Q: The target is ADP-ribosylation/crystallin J1 from the Terrabacteria group, possibly a single domain of it: MRLFRPVGQAELDLIAKADYREFPPRLPEQPIFYPVLNEKYAREIAEKWNKKSADSGYAGYVTSFEIDDAYISQFDVQTVGAAYHKEFWIPAEVLAEFNRHIIGKIEVI

The starting minibinder is: SERVERYLKIFYRRADELREKGLIDYEVEEFDLDNEEDVKKLKAVIDDLSEKTKKAFEEYGDFYAGFMRREALALAKLALKEYEEEKKNQ

In silico complex, binder last:
Amino acid sequence: MRLFRPVGQAELDLIAKADYREFPPRLPEQPIFYPVLNEKYAREIAEKWNKKSADSGYAGYVTSFEIDDAYISQFDVQTVGAAYHKEFWIPAEVLAEFNRHIIGKIEVI
Amino acid sequence: SERVERYLKIFYRRADELREKGLIDYEVEEFDLDNEEDVKKLKAVIDDLSEKTKKAFEEYGDFYAGFMRREALALAKLALKEYEEEKKNQ
């Protein structure tokens, strides 16, 4: 399954340090990792949130990656708005396992 | 459990922030999930936050309100899901 994640500058730098193979661990106060199912949704977040946020370094990038279908099927798809506002709610504690199921490299698109 | 309590602790902070910003109009009291009435109250807050999040994204394109509500919603739903899984395994 192809998923997307909008990221700020610090997160992108950490992804690059991991040779584009892993997303970095979450901060303790951010216990949920949010990959999204639609490129349009990811671009909306990057433009309307990341680029306007000091925590993101006022920068927004859209990443794209493949995840193992059998692995991701254990999680529920959450539709939080319009039909294309689909995302997963991944507990931070399982992010290391999630990363091991990414197929290939994380791409900046 | 420890994860459920962590999610609820962060959720209470997010709910207070939502109320202070006028994004919800009620106070959220702390839940004891061993109490069936508190589980019903949590489910009612989840339903309200789900509706408000959807409206923020669909009707207004208000990503600020949408994301703040979504953060609280996700914590509440995952706390409830984790609690229910723990009861199933007892």

Where do they meet?

A: Binder helix 1 lies by target P31 and E93, helix 2 meets the target's V80–G81 loop, and helix 3 crosses its aromatic Y34, W49 and W89. Structures and outcomes here are all computed, with no laboratory measurement. Mutations are in the binder, and the template is the best design so far.

Q: What does F57Q/F63Y/K81V do?

A: Predicted binding is weaker. Y63 adds hydrogen bonds to target E44 and H85, but Q57 gives up target V80 and G81, V81 cannot form the salt bridge to target D76, and binder K54 loses its backbone bond to V80. These losses probably outweigh the gains.

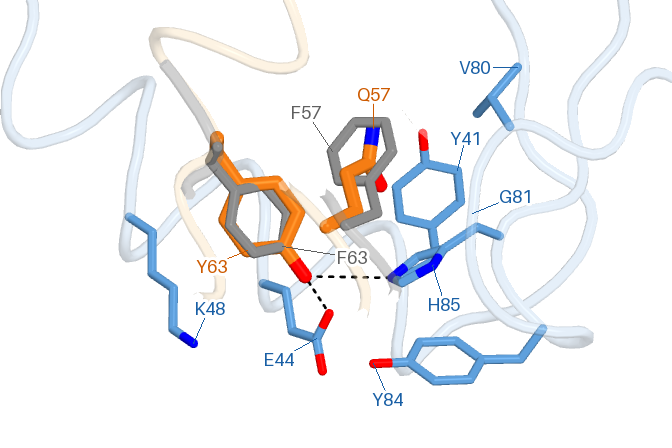
F63Y and F57Q near target E44, V80 and H85, with old side chains gray, new ones orange and target residues blue. Here and below, any dashes link polar atoms that lie close in one sampled model; the text counts only contacts that most of the models share.

Q: And R70K/E71D?

A: The prediction hardly moves, so the template stays. Both residues stop packing against target Y34, but K70 keeps the salt bridge to target E87 and D71 still hydrogen-bonds to Y34, which may be enough.

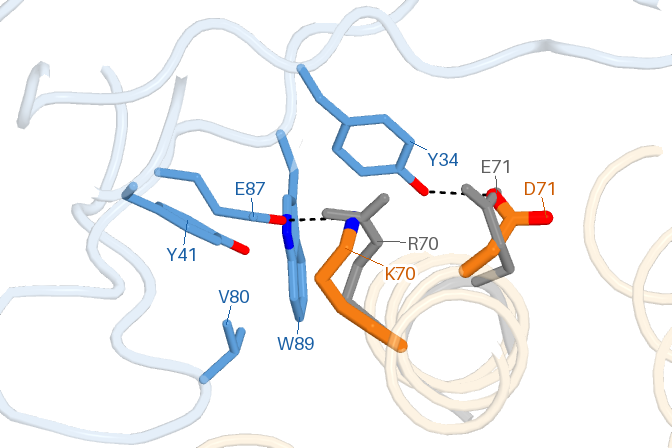
R70K and E71D near target Y34 and E87.

Q: What about I10V/F57L?

A: This variant is predicted to bind better and becomes the template. V10 still touches target P31, L57 keeps target V80 and G81 while leaving H85, and binder M68 now reaches target W49. Smaller hydrophobic side chains may let the helices settle, though neither mutation can be credited alone.

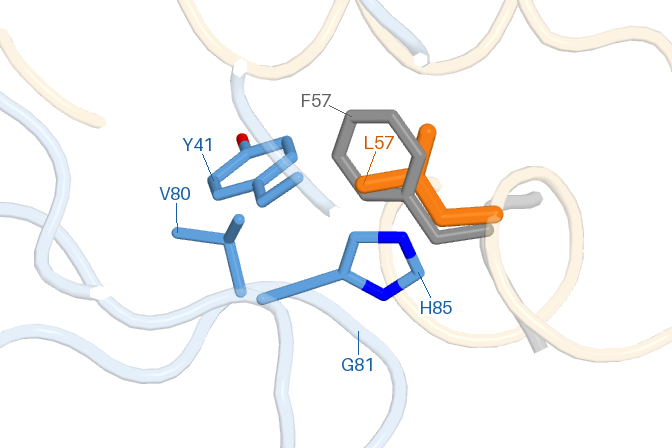
F57L beside target V80, G81 and H85.

Q: How does T53V/F67W fare?

A: It comes out behind in the prediction. V53 still meets target V80, and W67 adds target Y41 to I45 and W49, but binder E71 loses target Y34 entirely. The larger ring may displace helix 3.

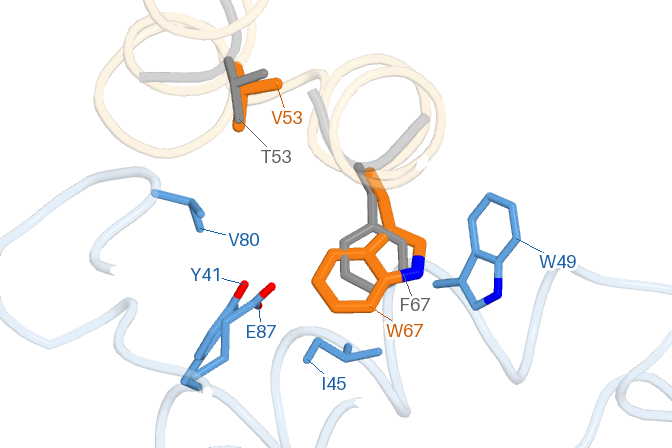
F67W and T53V near target Y41, W49 and V80.

Q: And R3K/T53V/K54W?

A: Predicted binding is much weaker. K3 keeps its salt bridge to target E93 without the packing, and binder R70 leaves target V80. V53 and W54 retain their predecessors' contacts, so the size of the drop is unexplained.

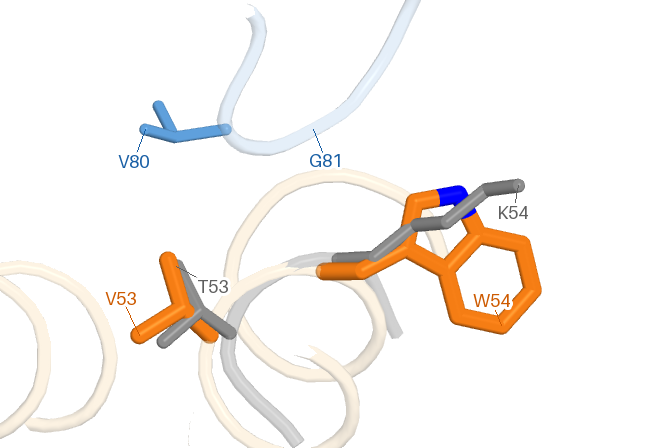
K54W and T53V beside target V80 and G81.

Q: What happens with L57I/L75F?

A: It is predicted to bind far worse. I57 adds target H85 and F75 keeps target P31 and I32, yet binder Y7 and V10 both lose P31. The bulky phenylalanine may crowd helix 1 away.

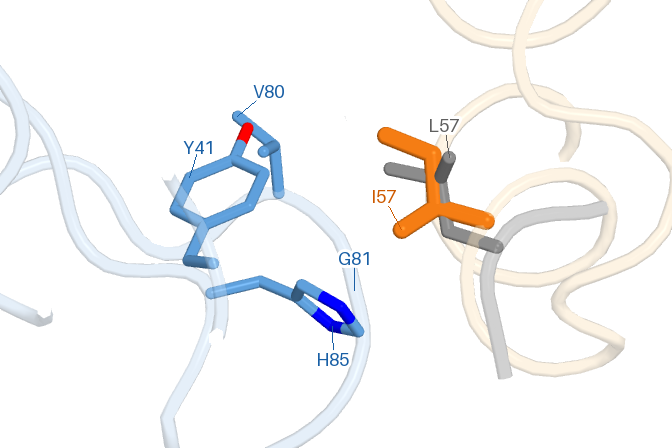
L57I near target V80, G81 and H85.

Q: And R70Q/K81R?

A: This falls far behind in the prediction. R81 still pairs with target D76, but neutral Q70 trades the salt bridge to target E87 for a hydrogen bond, and both it and binder E71 lose target Y34. Since lysine was tolerated at 70, the positive charge probably matters.

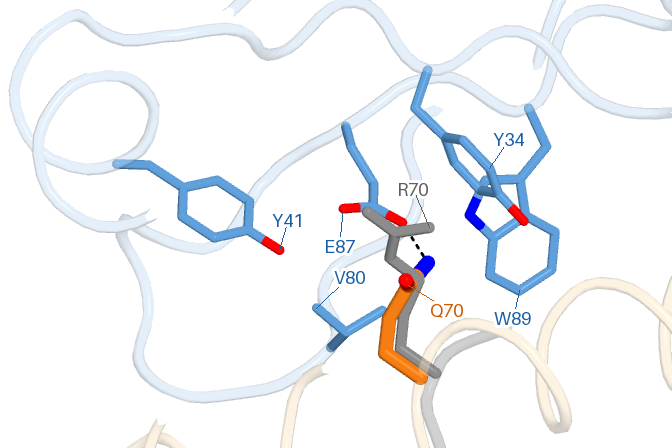
R70Q near target Y34, V80 and E87.

Q: What does F67M/E82M do?

A: Predicted binding is stronger, making this the new template. Flexible M67 keeps target W49 and exchanges I45 for Y41. M82 packs against target P91, where glutamate had no stable contact. Binder Y7 also gains hydrogen bonds to target E93 and the backbone of P31 and A92. Either mutation could be responsible.

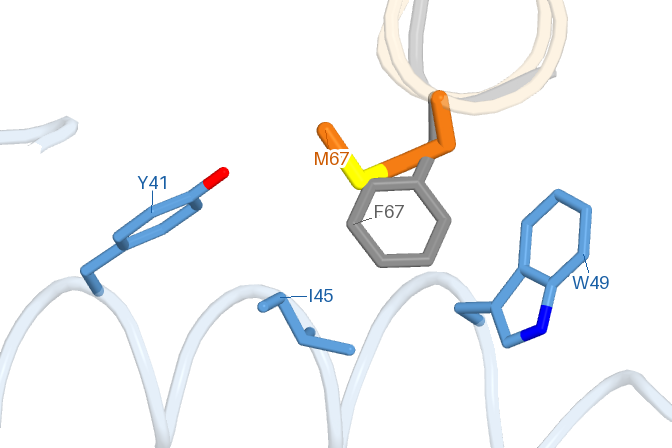
F67M among target Y41, I45 and W49.

Q: And Y64W/A74V?

A: The variant is predicted to bind much worse. W64 stays on target W49, and V74 adds target I32 to Y34 and W89, but binder Y7 loses its hydrogen bonds to the target. Valine may be too large for a spot where alanine allows close approach.

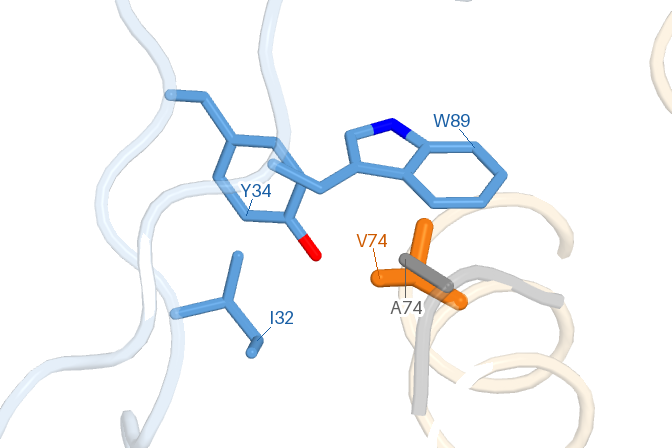
A74V beside target I32, Y34 and W89.

Q: How about E2A/K54R/L78V?

A: It comes out ahead in the prediction and takes over as template. Position 2 has no stable contact either way, R54 keeps the backbone bond to target V80, and V78 still covers target I32 and W89. Binder Y7 gains I32, perhaps using room freed by valine, and binder F63 gains target Y41.

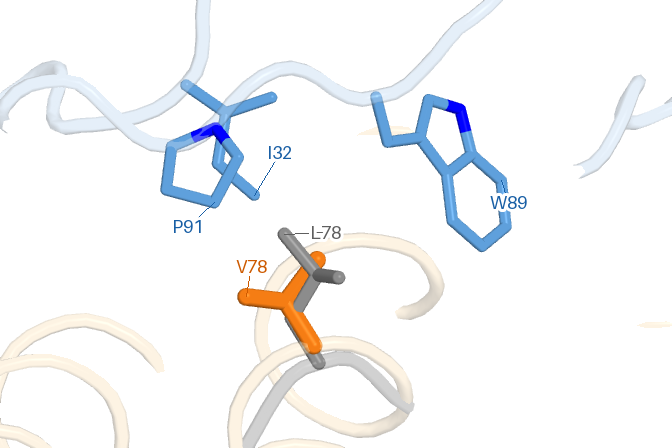
L78V near target I32, W89 and P91.

Q: And E58K/E71D?

A: Predicted binding is about the same, and the template stands. K58 rests on target G81 and A82 as glutamate did, suggesting that charge matters little there. D71 loses its packing on target Y34 but keeps the hydrogen bond.

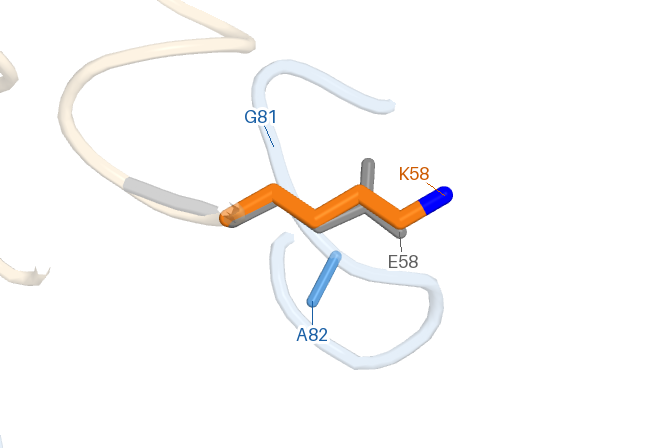
E58K beside target G81 and A82.

Q: What about A56N/Y64E?

A: It is predicted to bind worse. E64 touches target W49 as tyrosine did, and position 56 has no stable target contact before or after. Asparagine suits helices less than alanine does, so helix 2 may suffer.

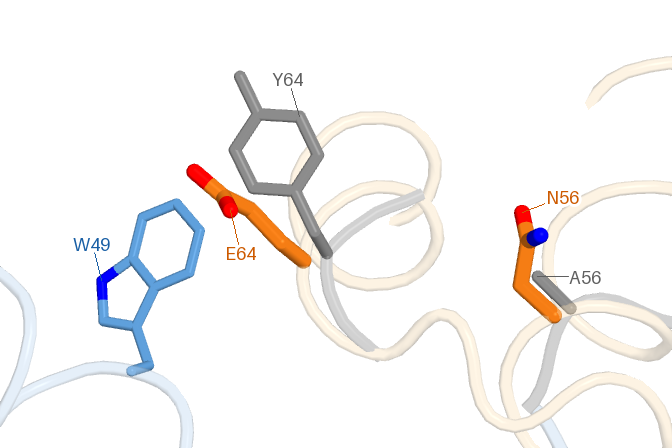
Y64E and A56N, with target W49.

Q: And A56N/E58K?

A: Predicted binding is weaker here too. K58 keeps target G81 and A82, while binder F63 loses target Y41. That loss also accompanied the harmless E58K/E71D, so suspicion falls on A56N.

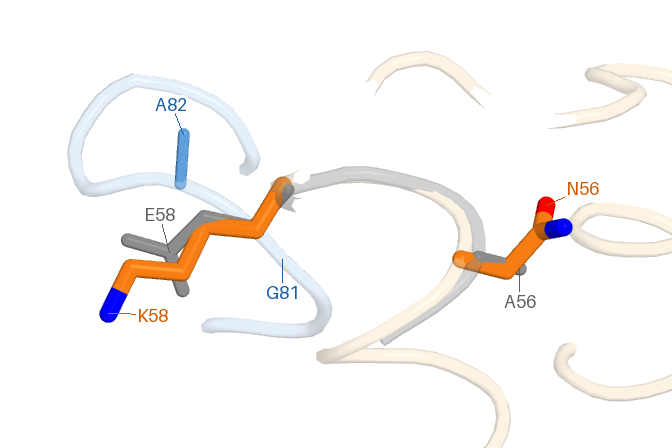
E58K and A56N, with target G81 and A82.

Q: How does A56N/L75I/K88A do?

A: It comes out behind in the prediction. Positions 56 and 88 stay off the target. I75 holds target P31 but loses I32, and binder Y7 loses I32 and its bond to target A92. Isoleucine may fit poorly, though A56N clouds the comparison.

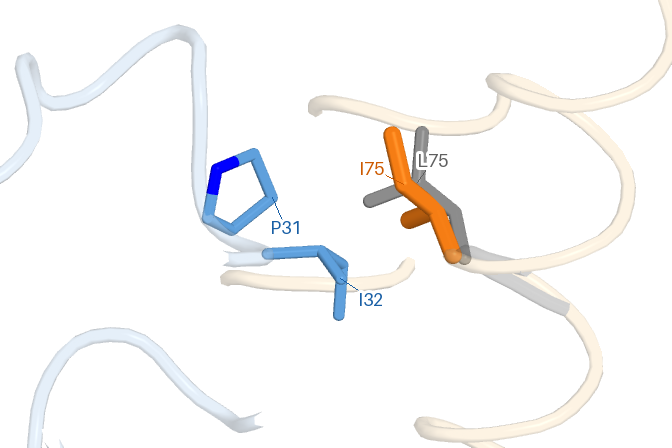
L75I beside target P31 and I32.

Q: And E58K/G61I/L75I?

A: This is predicted to bind worse. I75 again misses target I32, and K58 loses target G81. I61 makes no stable target contact, but it replaces a loop glycine whose flexibility the turn may need.

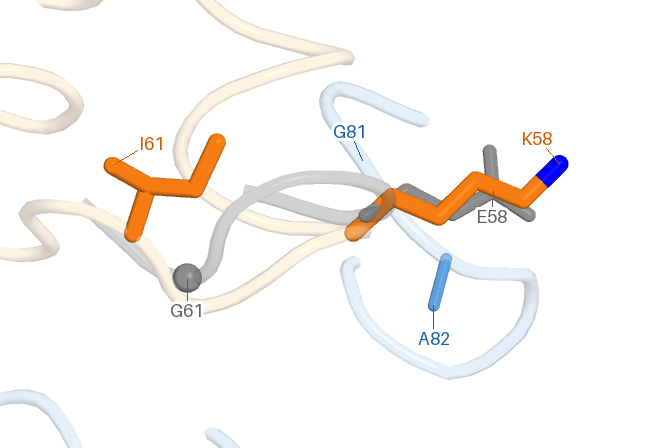
E58K and G61I, with target G81 and A82.

Q: What does Y64E/E71D do?

A: The prediction is essentially level, leaving the template in place. E64 still touches target W49, and D71 keeps only the hydrogen bond to target Y34. Y64E looks tolerated, which further implicates A56N in their earlier pairing.

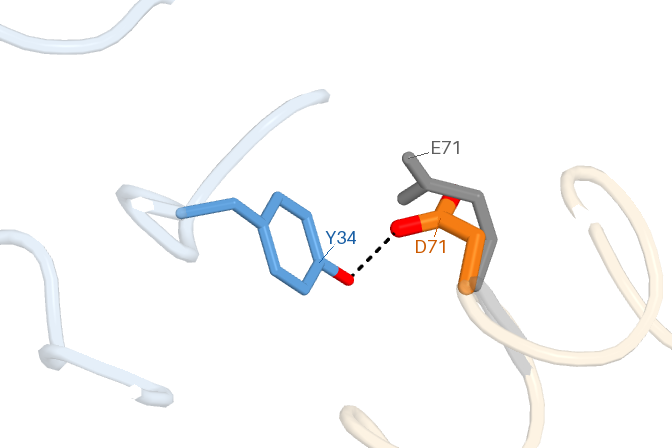
E71D beside target Y34.

Q: And R54Q/M67F?

A: Predicted binding is weaker. Q54 preserves the contacts with target V80 and G81. F67 returns to target I45 at the expense of Y41, which binder F63 also loses. This fits a preference for methionine, although R54Q may contribute.

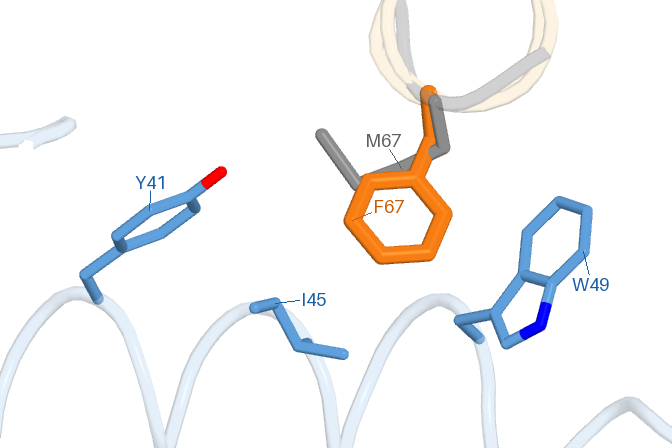
M67F among target Y41, I45 and W49.

Q: What about Y7I/L57N/E58R?

A: It lands far behind in the prediction. I7 only grazes target P31, lacking tyrosine's reach and hydroxyl for bonding around target A92 and E93. N57 and R58 make no stable target contact, and binder R54 lets go of target V80 and G81. Two anchors appear to fail together.

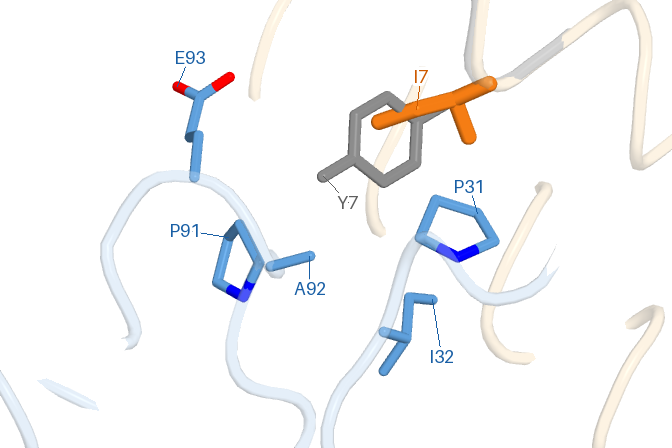
Y7I near target P31, I32, A92 and E93.

Q: Which design is best overall?

A: The template carrying E2A/I10V/K54R/F57L/F67M/L78V/E82M, which is predicted to bind far better than the start, with a confidently modelled interface: SARVERYLKVFYRRADELREKGLIDYEVEEFDLDNEEDVKKLKAVIDDLSEKTRKALEEYGDFYAGMMRREALALAKVALKMYEEEKKNQ

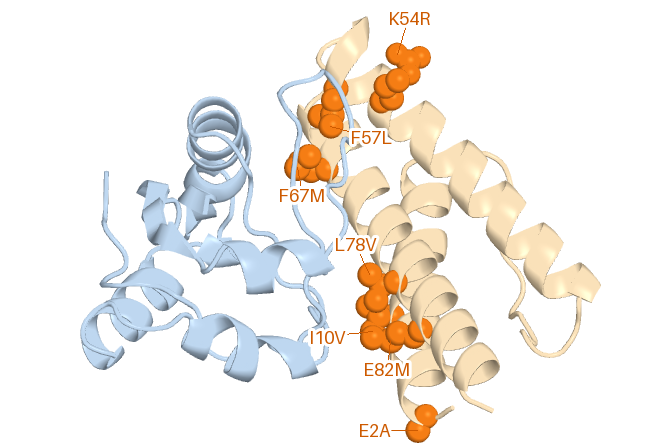
The final complex, with the target pale blue, the binder pale orange and the changed side chains as orange spheres.

Q: So what does this target want from a binder?

A: The predictions favor a hydrophobic face of modest-sized side chains: L57 on target V80 and G81, M67 on Y41 and W49, A74 on Y34 and W89, V10, L75 and V78 around P31 and I32, and M82 on P91. They favor polar anchors around it: tyrosine at 7 bonding near target E93, a positive residue at 70 for target E87, and a hydrogen-bond acceptor at 71 for target Y34. The best design also keeps binder R3 paired with target E93, K81 with target D76, and R54's backbone bonded to target V80.

Binder positions 58 and 64 appear more forgiving. The predictions disfavor extra bulk at 54, 67, 74 and 75, isoleucine at 75, polar residues at 57, valine at 53 and asparagine at 56. These mutations all come in combinations, so each individual preference remains an inference.